# Shaping a minibinder for the RutR regulator

How does a small protein grip a surface where charges sit right beside greasy side chains? This site on RutR, a TetR-family transcriptional regulator from Alphaproteobacteria, mixes arginine, aspartate and glutamine with valine, leucine and proline. Covering nonpolar groups is generally favorable, but polar groups that lose their water need new partners.

Target sequence: MNIQTPTDKKNAKRREKEQIILRAAERVFAQAGFGGATMQLIADVAGLPKANVHYYFQTKEDLYRQVVSNIFGIWLEAASAFDDAVGPVEGIGAYIDAKMEISRSHPNGSKVWASEVMHGAPFTQDYLETTLVEWTQGRLAIIQRWVDAGLMDKVDPRHLLHMIWATTQHYADFRHQINTLNGGQPLGEAQWEEAKTTIKRIILQGIGVKV

Starting minibinder, 94 residues: GQLEIFEEQKESFRQLRQRMLKNNSGSDAHIETAAQISLDELKQKQADNAKNEEDVKLNAKLIKEYKKWLKEAVKEFKKEAKKLAKKRKKKKGG

Predicted structure:
Amino acid sequence: MNIQTPTDKKNAKRREKEQIILRAAERVFAQAGFGGATMQLIADVAGLPKANVHYYFQTKEDLYRQVVSNIFGIWLEAASAFDDAVGPVEGIGAYIDAKMEISRSHPNGSKVWASEVMHGAPFTQDYLETTLVEWTQGRLAIIQRWVDAGLMDKVDPRHLLHMIWATTQHYADFRHQINTLNGGQPLGEAQWEEAKTTIKRIILQGIGVKV
Amino acid sequence: GQLEIFEEQKESFRQLRQRMLKNNSGSDAHIETAAQISLDELKQKQADNAKNEEDVKLNAKLIKEYKKWLKEAVKEFKKEAKKLAKKRKKKKGG
Repeated sequence: MNIQTPTDKKNAKRREKEQIILRAAERVFAQAGFGGATMQLIADVAGLPKANVHYYFQTKEDLYRQVVSNIFGIWLEAASAFDDAVGPVEGIGAYIDAKMEISRSHPNGSKVWASEVMHGAPFTQDYLETTLVEWTQGRLAIIQRWVDAGLMDKVDPRHLLHMIWATTQHYADFRHQINTLNGGQPLGEAQWEEAKTTIKRIILQGIGVKV
Repeated sequence: GQLEIFEEQKESFRQLRQRMLKNNSGSDAHIETAAQISLDELKQKQADNAKNEEDVKLNAKLIKEYKKWLKEAVKEFKKEAKKLAKKRKKKKGG
């Protein structure tokens, strides 16, 4: 039985602090925007000294870029749903499920991404032009193969992806509106399942597959 | 349950407020940002832990109470922050 070495325990503790800071930054940036945040406020929300925050992130811009890149990395993992899918029912269905779970669990990261892009990506345009473009092209190719194989109706794969993103990310980016229309309460577990089922049914039926 | 989540959230905000005062870090906008973050956290934690309709009804009551408590906590923060700013001016000389 292998036991963590002292170096492994020290590295795990550093990663824990980094994640605490990152989550605090997500909350502050989502609420106050880039301009309204300070490294001191983020430190206060994290419950750590400001010096700890600067140890991991030299500037507010560095931390902000890491928040944006973190939510995108989480979304990339959701896209693994396409890797082993035999067709659009399995692939798109699992992707929608994963995106909805991310909207439930990471609303602040999603809101920061949405706000950044809505303002013309002043800090992350290079990331959009490289990583996002490359990822998107890969997914378009997979969807096109399903179209070519007759597994789904002919649709523009680009607009299908935009529809999936818009419908799932709405539940994070517009959480306040969702809650307001739900009697002032966040959606419960059954309501999240109803939302997932509704989105999957509409999209899968709309591309000509049975659910 | 839901009352324990409510009381834990109040204590978490008290600790945050104390850190902000100690660090001389809270503008009026910053304490309001922190309060909104805390309210959103309470709502989500309670929704994630609600098991029945009685919990949902209790959550609605506790959220209303937390909003009132936060409003007073923010007001008290602003008063204390001004008081500390005046003390710092006096120590630097007039």

Every structure and binding outcome here is computed, and none is measured.

At the start, the binder's helix 1 and the following loop gather around target D44. Helix 2 runs past target L41, Q31 and R27 toward R104 and P186. Each round tests one or two swaps against the working design, the best so far, and only an improvement is carried forward.

## Round 1: R19M

How would R19M, in binder helix 1, change the interaction with the target?

Result: It is predicted to weaken it. Binder R19 hydrogen-bonds to the backbone of target D44 and rests against G47. Methionine only grazes D44, and binder L16 also loses contact with target V45. Methionine is long, but its side chain has no hydrogen-bond donor, which probably explains the decline. R19 stays.

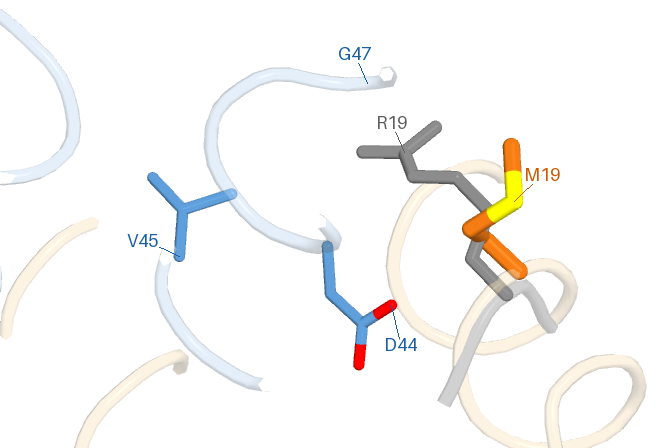
R19M beside target D44, V45 and G47, with the old side chain gray, the new one orange and target residues blue. Here and below, any dashes link polar atoms that lie close in one sampled model; the text counts only contacts that most of the models share.

## Round 2: T33E and E41A

True or false: a variant with T33E and E41A in helix 2 binds about as well as the working design?

Result: False; predicted binding is far worse, and both swaps are dropped. Binder T33 ordinarily lies against target Q31, while binder E41 forms a salt bridge with target R27. The variant cannot be placed reliably. Losing the bridge is a plausible cause, but the new charge at 33 may also contribute.

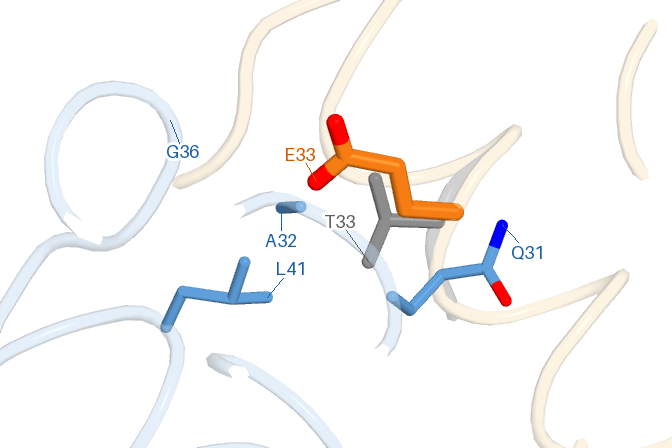
T33E laid onto the earlier design's pose, near target Q31, A32, G36 and L41.

## Round 3: R19Q

If you try R19Q in the binder, what outcome do you anticipate?

Result: A decline in predicted binding, so R19 remains. As with methionine, the backbone hydrogen bond to target D44 disappears, along with the contacts to target G47 and, through binder L16, V45. Glutamine can donate hydrogen bonds, so polarity alone seems insufficient. Arginine's reach or charge probably matters.

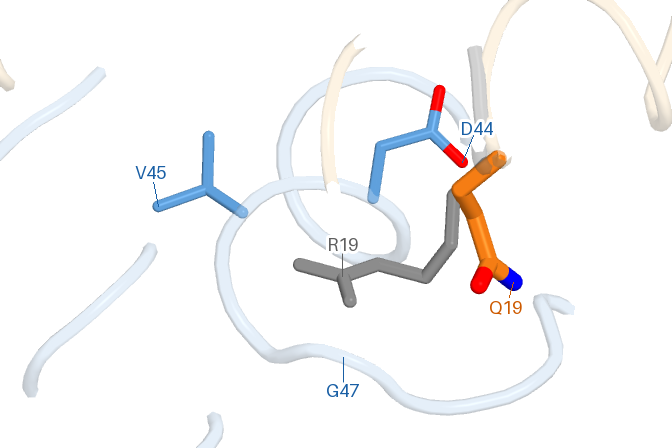
R19Q beside target D44, V45 and G47.

## Round 4: E41D and I63V

How would E41D in helix 2, with I63V in helix 3, affect binding?

Result: The prediction suggests little change. Aspartate is one carbon shorter than glutamate, yet keeps the salt bridge with target R27. Binder position 63 gives up a marginal contact with target Q185, and binder K43 leaves target P186. The bridge appears to tolerate either acid, but neither swap is kept.

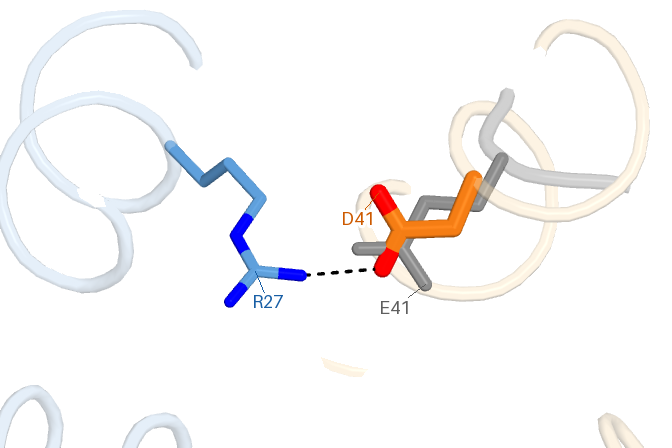
E41D beside target R27.

## Round 5: E41F and D48L

Claim: E41F with D48L, both in helix 2, leaves binding about equal. True or false?

Result: False; the variant is predicted to bind far worse and is set aside. Binder E41 and D48 pair with target R27 and R104, respectively, and neither phenylalanine nor leucine can form a salt bridge. No dependable bound arrangement emerges. Removing both charge pairs likely does the harm, though their shares cannot be separated.

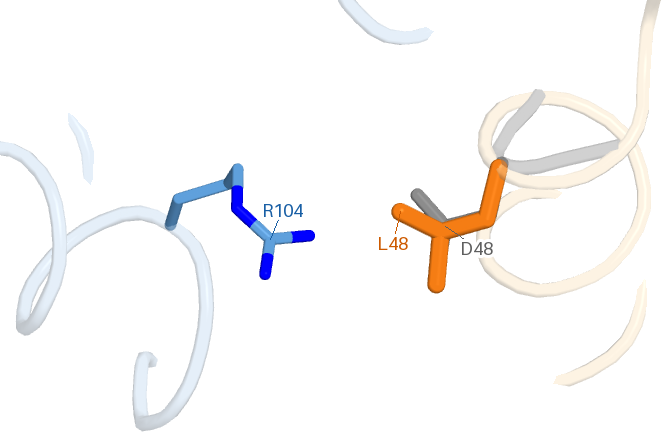
D48L laid onto the earlier design's pose, beside target R104.

## Round 6: S25N

What would you anticipate from S25N, in the loop after binder helix 1?

Result: An improvement in predicted binding, and S25N enters the working design. Serine and asparagine both touch target Q40 and hydrogen-bond to target D44, so the contacts do not explain the gain. The longer amide side chain may simply offer better geometry.

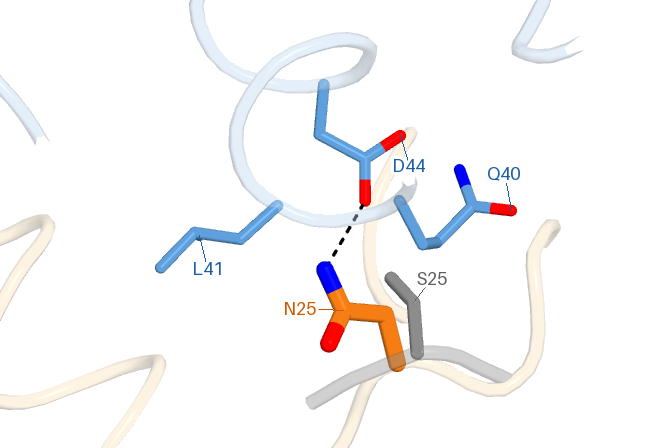
S25N beside target Q40, L41 and D44.

## Round 7: N23E and I37F

How would N23E in helix 1 and I37F in helix 2 change the interaction?

Result: They are predicted to weaken it greatly, and neither is kept. Binder N23 touches target Q40 and hydrogen-bonds to D44, while binder I37 nestles among target R27, V28 and Q31. The variant's placement is uncertain, so we can only infer that glutamate repels D44, that the phenyl ring crowds its neighbors, or both.

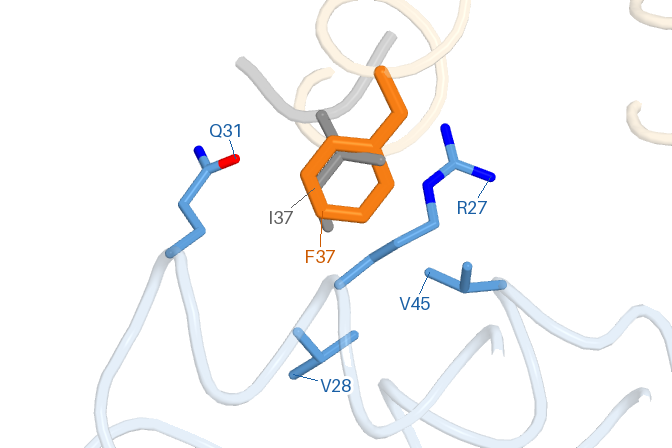
I37F among target R27, V28, Q31 and V45.

## Round 8: Q44K and I63E

True or false: with Q44K in helix 2 and I63E in helix 3, binding stays about the same?

Result: True, as predicted. Binder Q44 hydrogen-bonds to target R175, whereas lysine finds no lasting partner. Binder E63 merely brushes target G184 and Q185. The bond to R175 therefore looks dispensable, unless the second swap offsets its loss. The working design is unchanged.

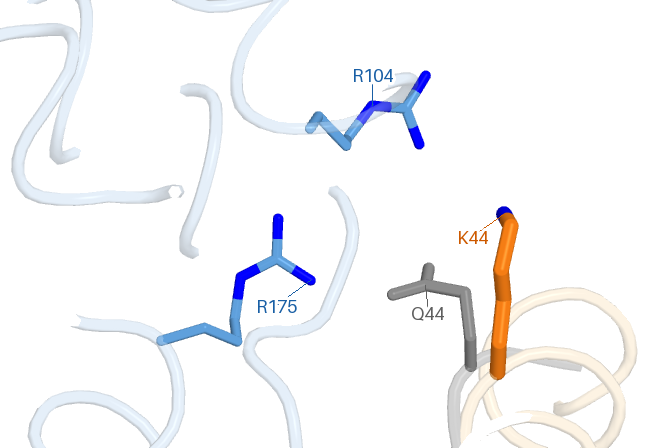
Q44K near target R104 and R175.

## Round 9: K83A

If you try K83A in helix 3, what do you expect?

Result: Essentially no change in computed binding. Neither lysine nor alanine makes sustained contact with the target here, so trimming this charge presumably leaves the interface undisturbed. The swap is not adopted.

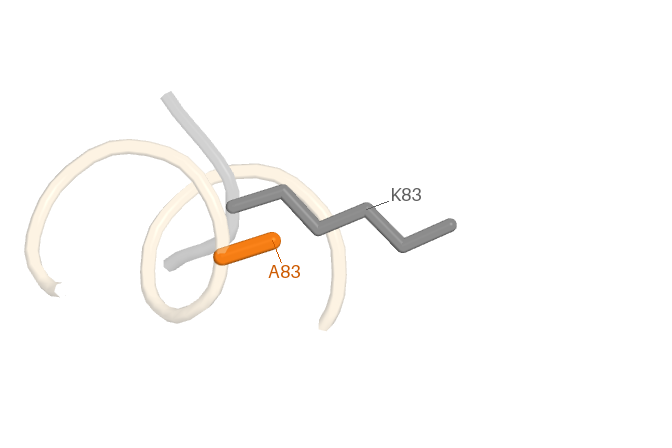
K83A, with no target residue close enough to be drawn.

## Round 10: H30I and E41W

How would H30I and E41W, both in helix 2, alter the interaction?

Result: They are expected to weaken it, and both are dropped. In the working design, binder H30 touches target T38 and L41, but isoleucine retains only L41. Tryptophan lies against target R27 without pairing its charge. New contacts do appear: binder M20 meets target L41, and binder Q44 hydrogen-bonds to the backbone of target R104. Apparently these do not repay the losses.

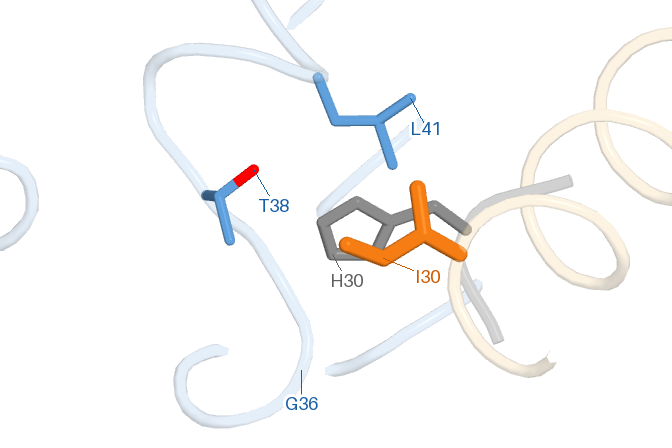
H30I beside target G36, T38 and L41.

## Round 11: M20E and H30R

Claim: a variant with M20E in helix 1 and H30R in helix 2 matches the working design. True or false?

Result: False; modelled binding is far worse, with no convincing complex. Binder M20 rests against target D44, so glutamate would put two acids together. Arginine at binder position 30 may also be too long and charged for the spot beside target T38 and L41. Either could be responsible, and neither is retained.

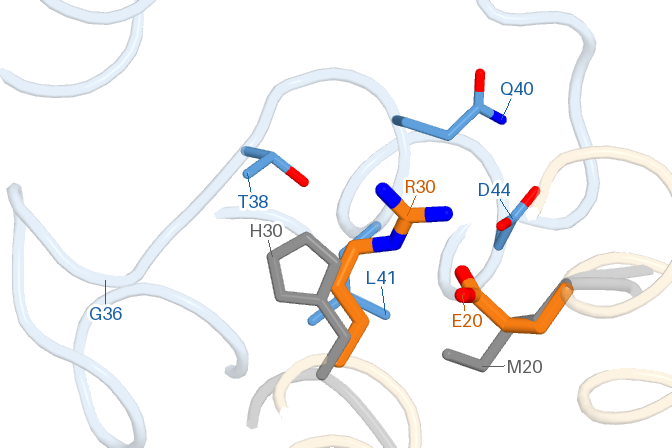
H30R and M20E near target T38, Q40, L41 and D44.

## Round 12: A60L

What outcome would you anticipate for A60L in helix 3?

Result: Essentially no predicted change, so A60 stays. Alanine scarcely reaches target Q185, while the larger leucine settles against it. A nonpolar touch on a polar loop residue may be worth little, a reminder that added contact need not help.

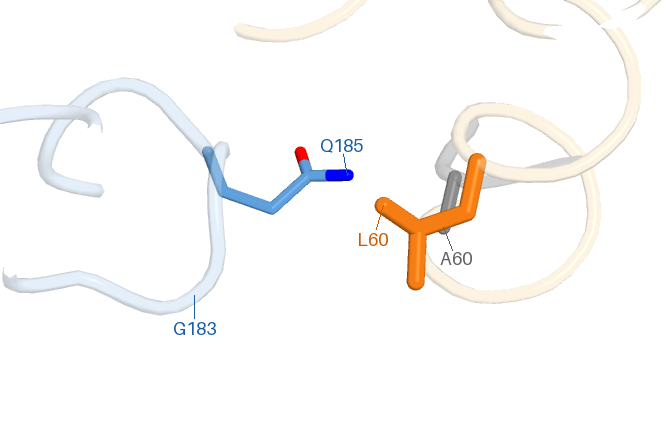
A60L beside target G183 and Q185.

## Round 13: R19Y

How would R19Y, in helix 1, change the interaction?

Result: It is predicted to weaken it sharply, and R19 is retained. Arginine lies along target D44 and G47 and hydrogen-bonds to the D44 backbone, whereas the tyrosine variant has no trustworthy docking position. A rigid, neutral ring probably cannot reproduce what the flexible, positive side chain does.

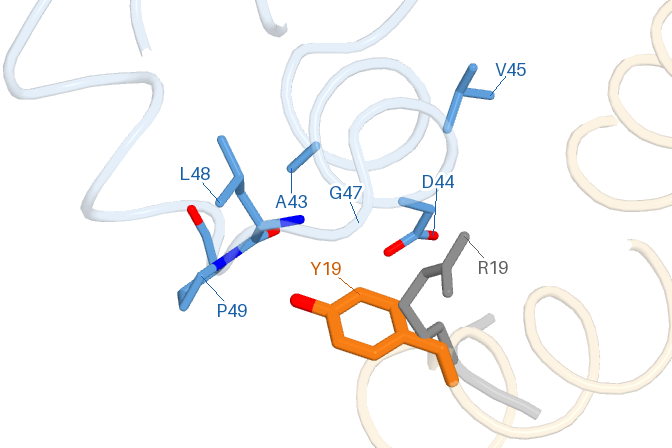
R19Y near target D44, V45, G47, L48 and P49.

## Round 14: K43M and Q44E

True or false: K43M and Q44E, neighbors in helix 2, leave binding about equal?

Result: False; the variant is predicted to bind better, and both swaps join S25N in the working design. Methionine keeps lysine's contact with target P186, offering an uncharged surface to the proline ring. Binder position 44 trades its hydrogen bond with target R175 for a salt bridge with target R27, which binder E41 also engages. Meanwhile, binder I37 loses contact with target Q31. The new bridge is an attractive explanation, but neither swap is tested alone.

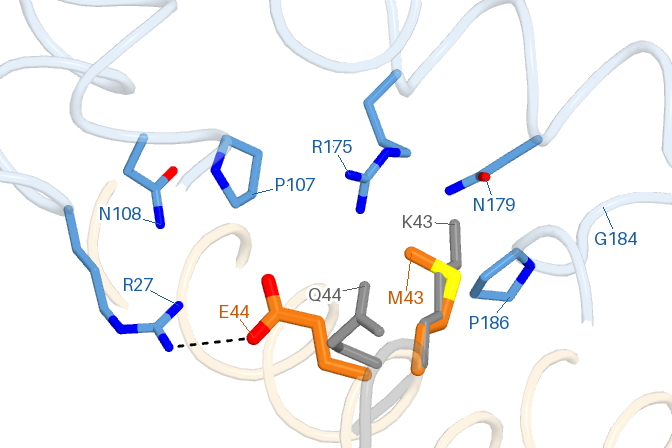
Q44E and K43M near target R27, R175, N179 and P186.

## Round 15: R19Y and E44K

If you combine R19Y in helix 1 with E44K in helix 2, what do you anticipate?

Result: A steep decline in predicted binding, with no reliable placement, so both are discarded. The swaps remove the arginine that bonds to the backbone of target D44 and put a positive charge where glutamate pairs with target R27. Repulsion is plausible, but R19Y alone is already very damaging in round 13, so the cost of E44K is unknown.

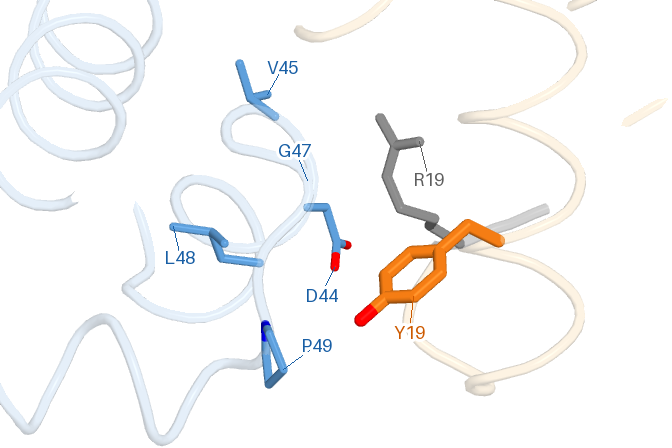
R19Y beside target D44, V45, G47, L48 and P49.

## Round 16: R19N and T33Y

How would R19N in helix 1 and T33Y in helix 2 affect the interaction?

Result: They are predicted to weaken it, and neither is kept. The short asparagine only skims target D44 and G47, losing the backbone hydrogen bond. Tyrosine preserves threonine's contacts with target Q31 and L41 and adds A32. The earlier swaps at binder position 19 make R19N the likelier cause, though T33Y is not isolated.

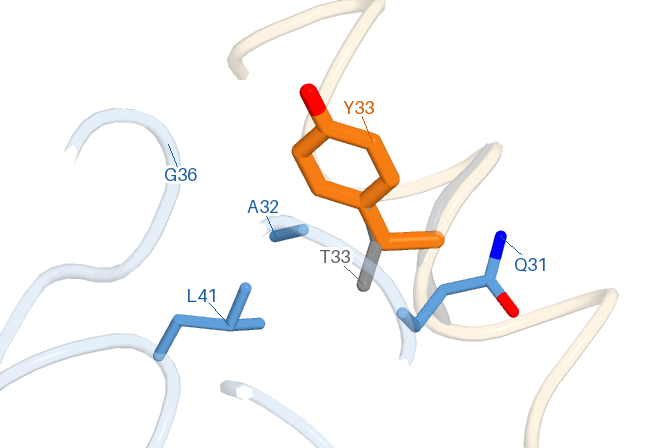
T33Y beside target Q31, A32, G36 and L41.

## The design with S25N, K43M and Q44E

The best design overall comes from round 14 and carries these three swaps. It is predicted to bind far better than the start, with a confidently modelled interface.

Final sequence: GQLEIFEEQKESFRQLRQRMLKNNNGSDAHIETAAQISLDELMEKQADNAKNEEDVKLNAKLIKEYKKWLKEAVKEFKKEAKKLAKKRKKKKGG

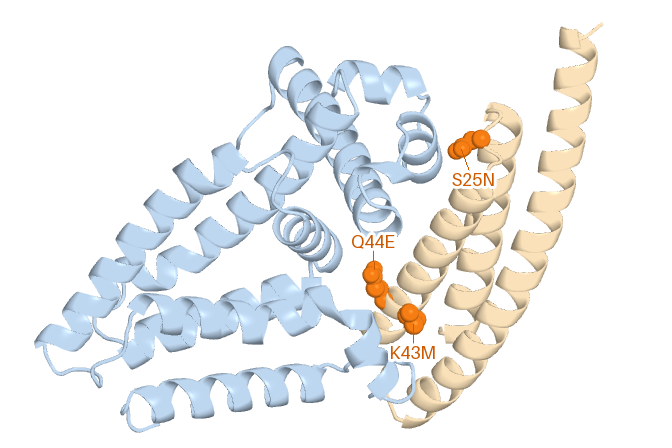
The whole final complex, with the target pale blue, the binder pale orange and the side chains from S25N, K43M and Q44E as orange spheres.

So what does this target want from a binder? Around target D44, the predictions favor hydrogen-bond donors: arginine at binder position 19 and asparagine at 25, supported by binder N23 and the nonpolar L16 and M20. In the middle, binder H30, T33 and I37 provide moderately sized side chains that cover target T38, L41, Q31 and V28.

Farther along helix 2, the favored design places acids at binder positions 41 and 44 for target R27, an acid at 48 for target R104, and methionine at 43 against target P186. The swaps tried in helix 3 appear to matter little.

The clearest predicted warning is against replacing binder R19. With less certainty, because the evidence comes from paired swaps, the predictions also discourage removing the acids at binder positions 41 and 48, adding acids beside target D44, and enlarging the side chains at binder positions 30 and 37.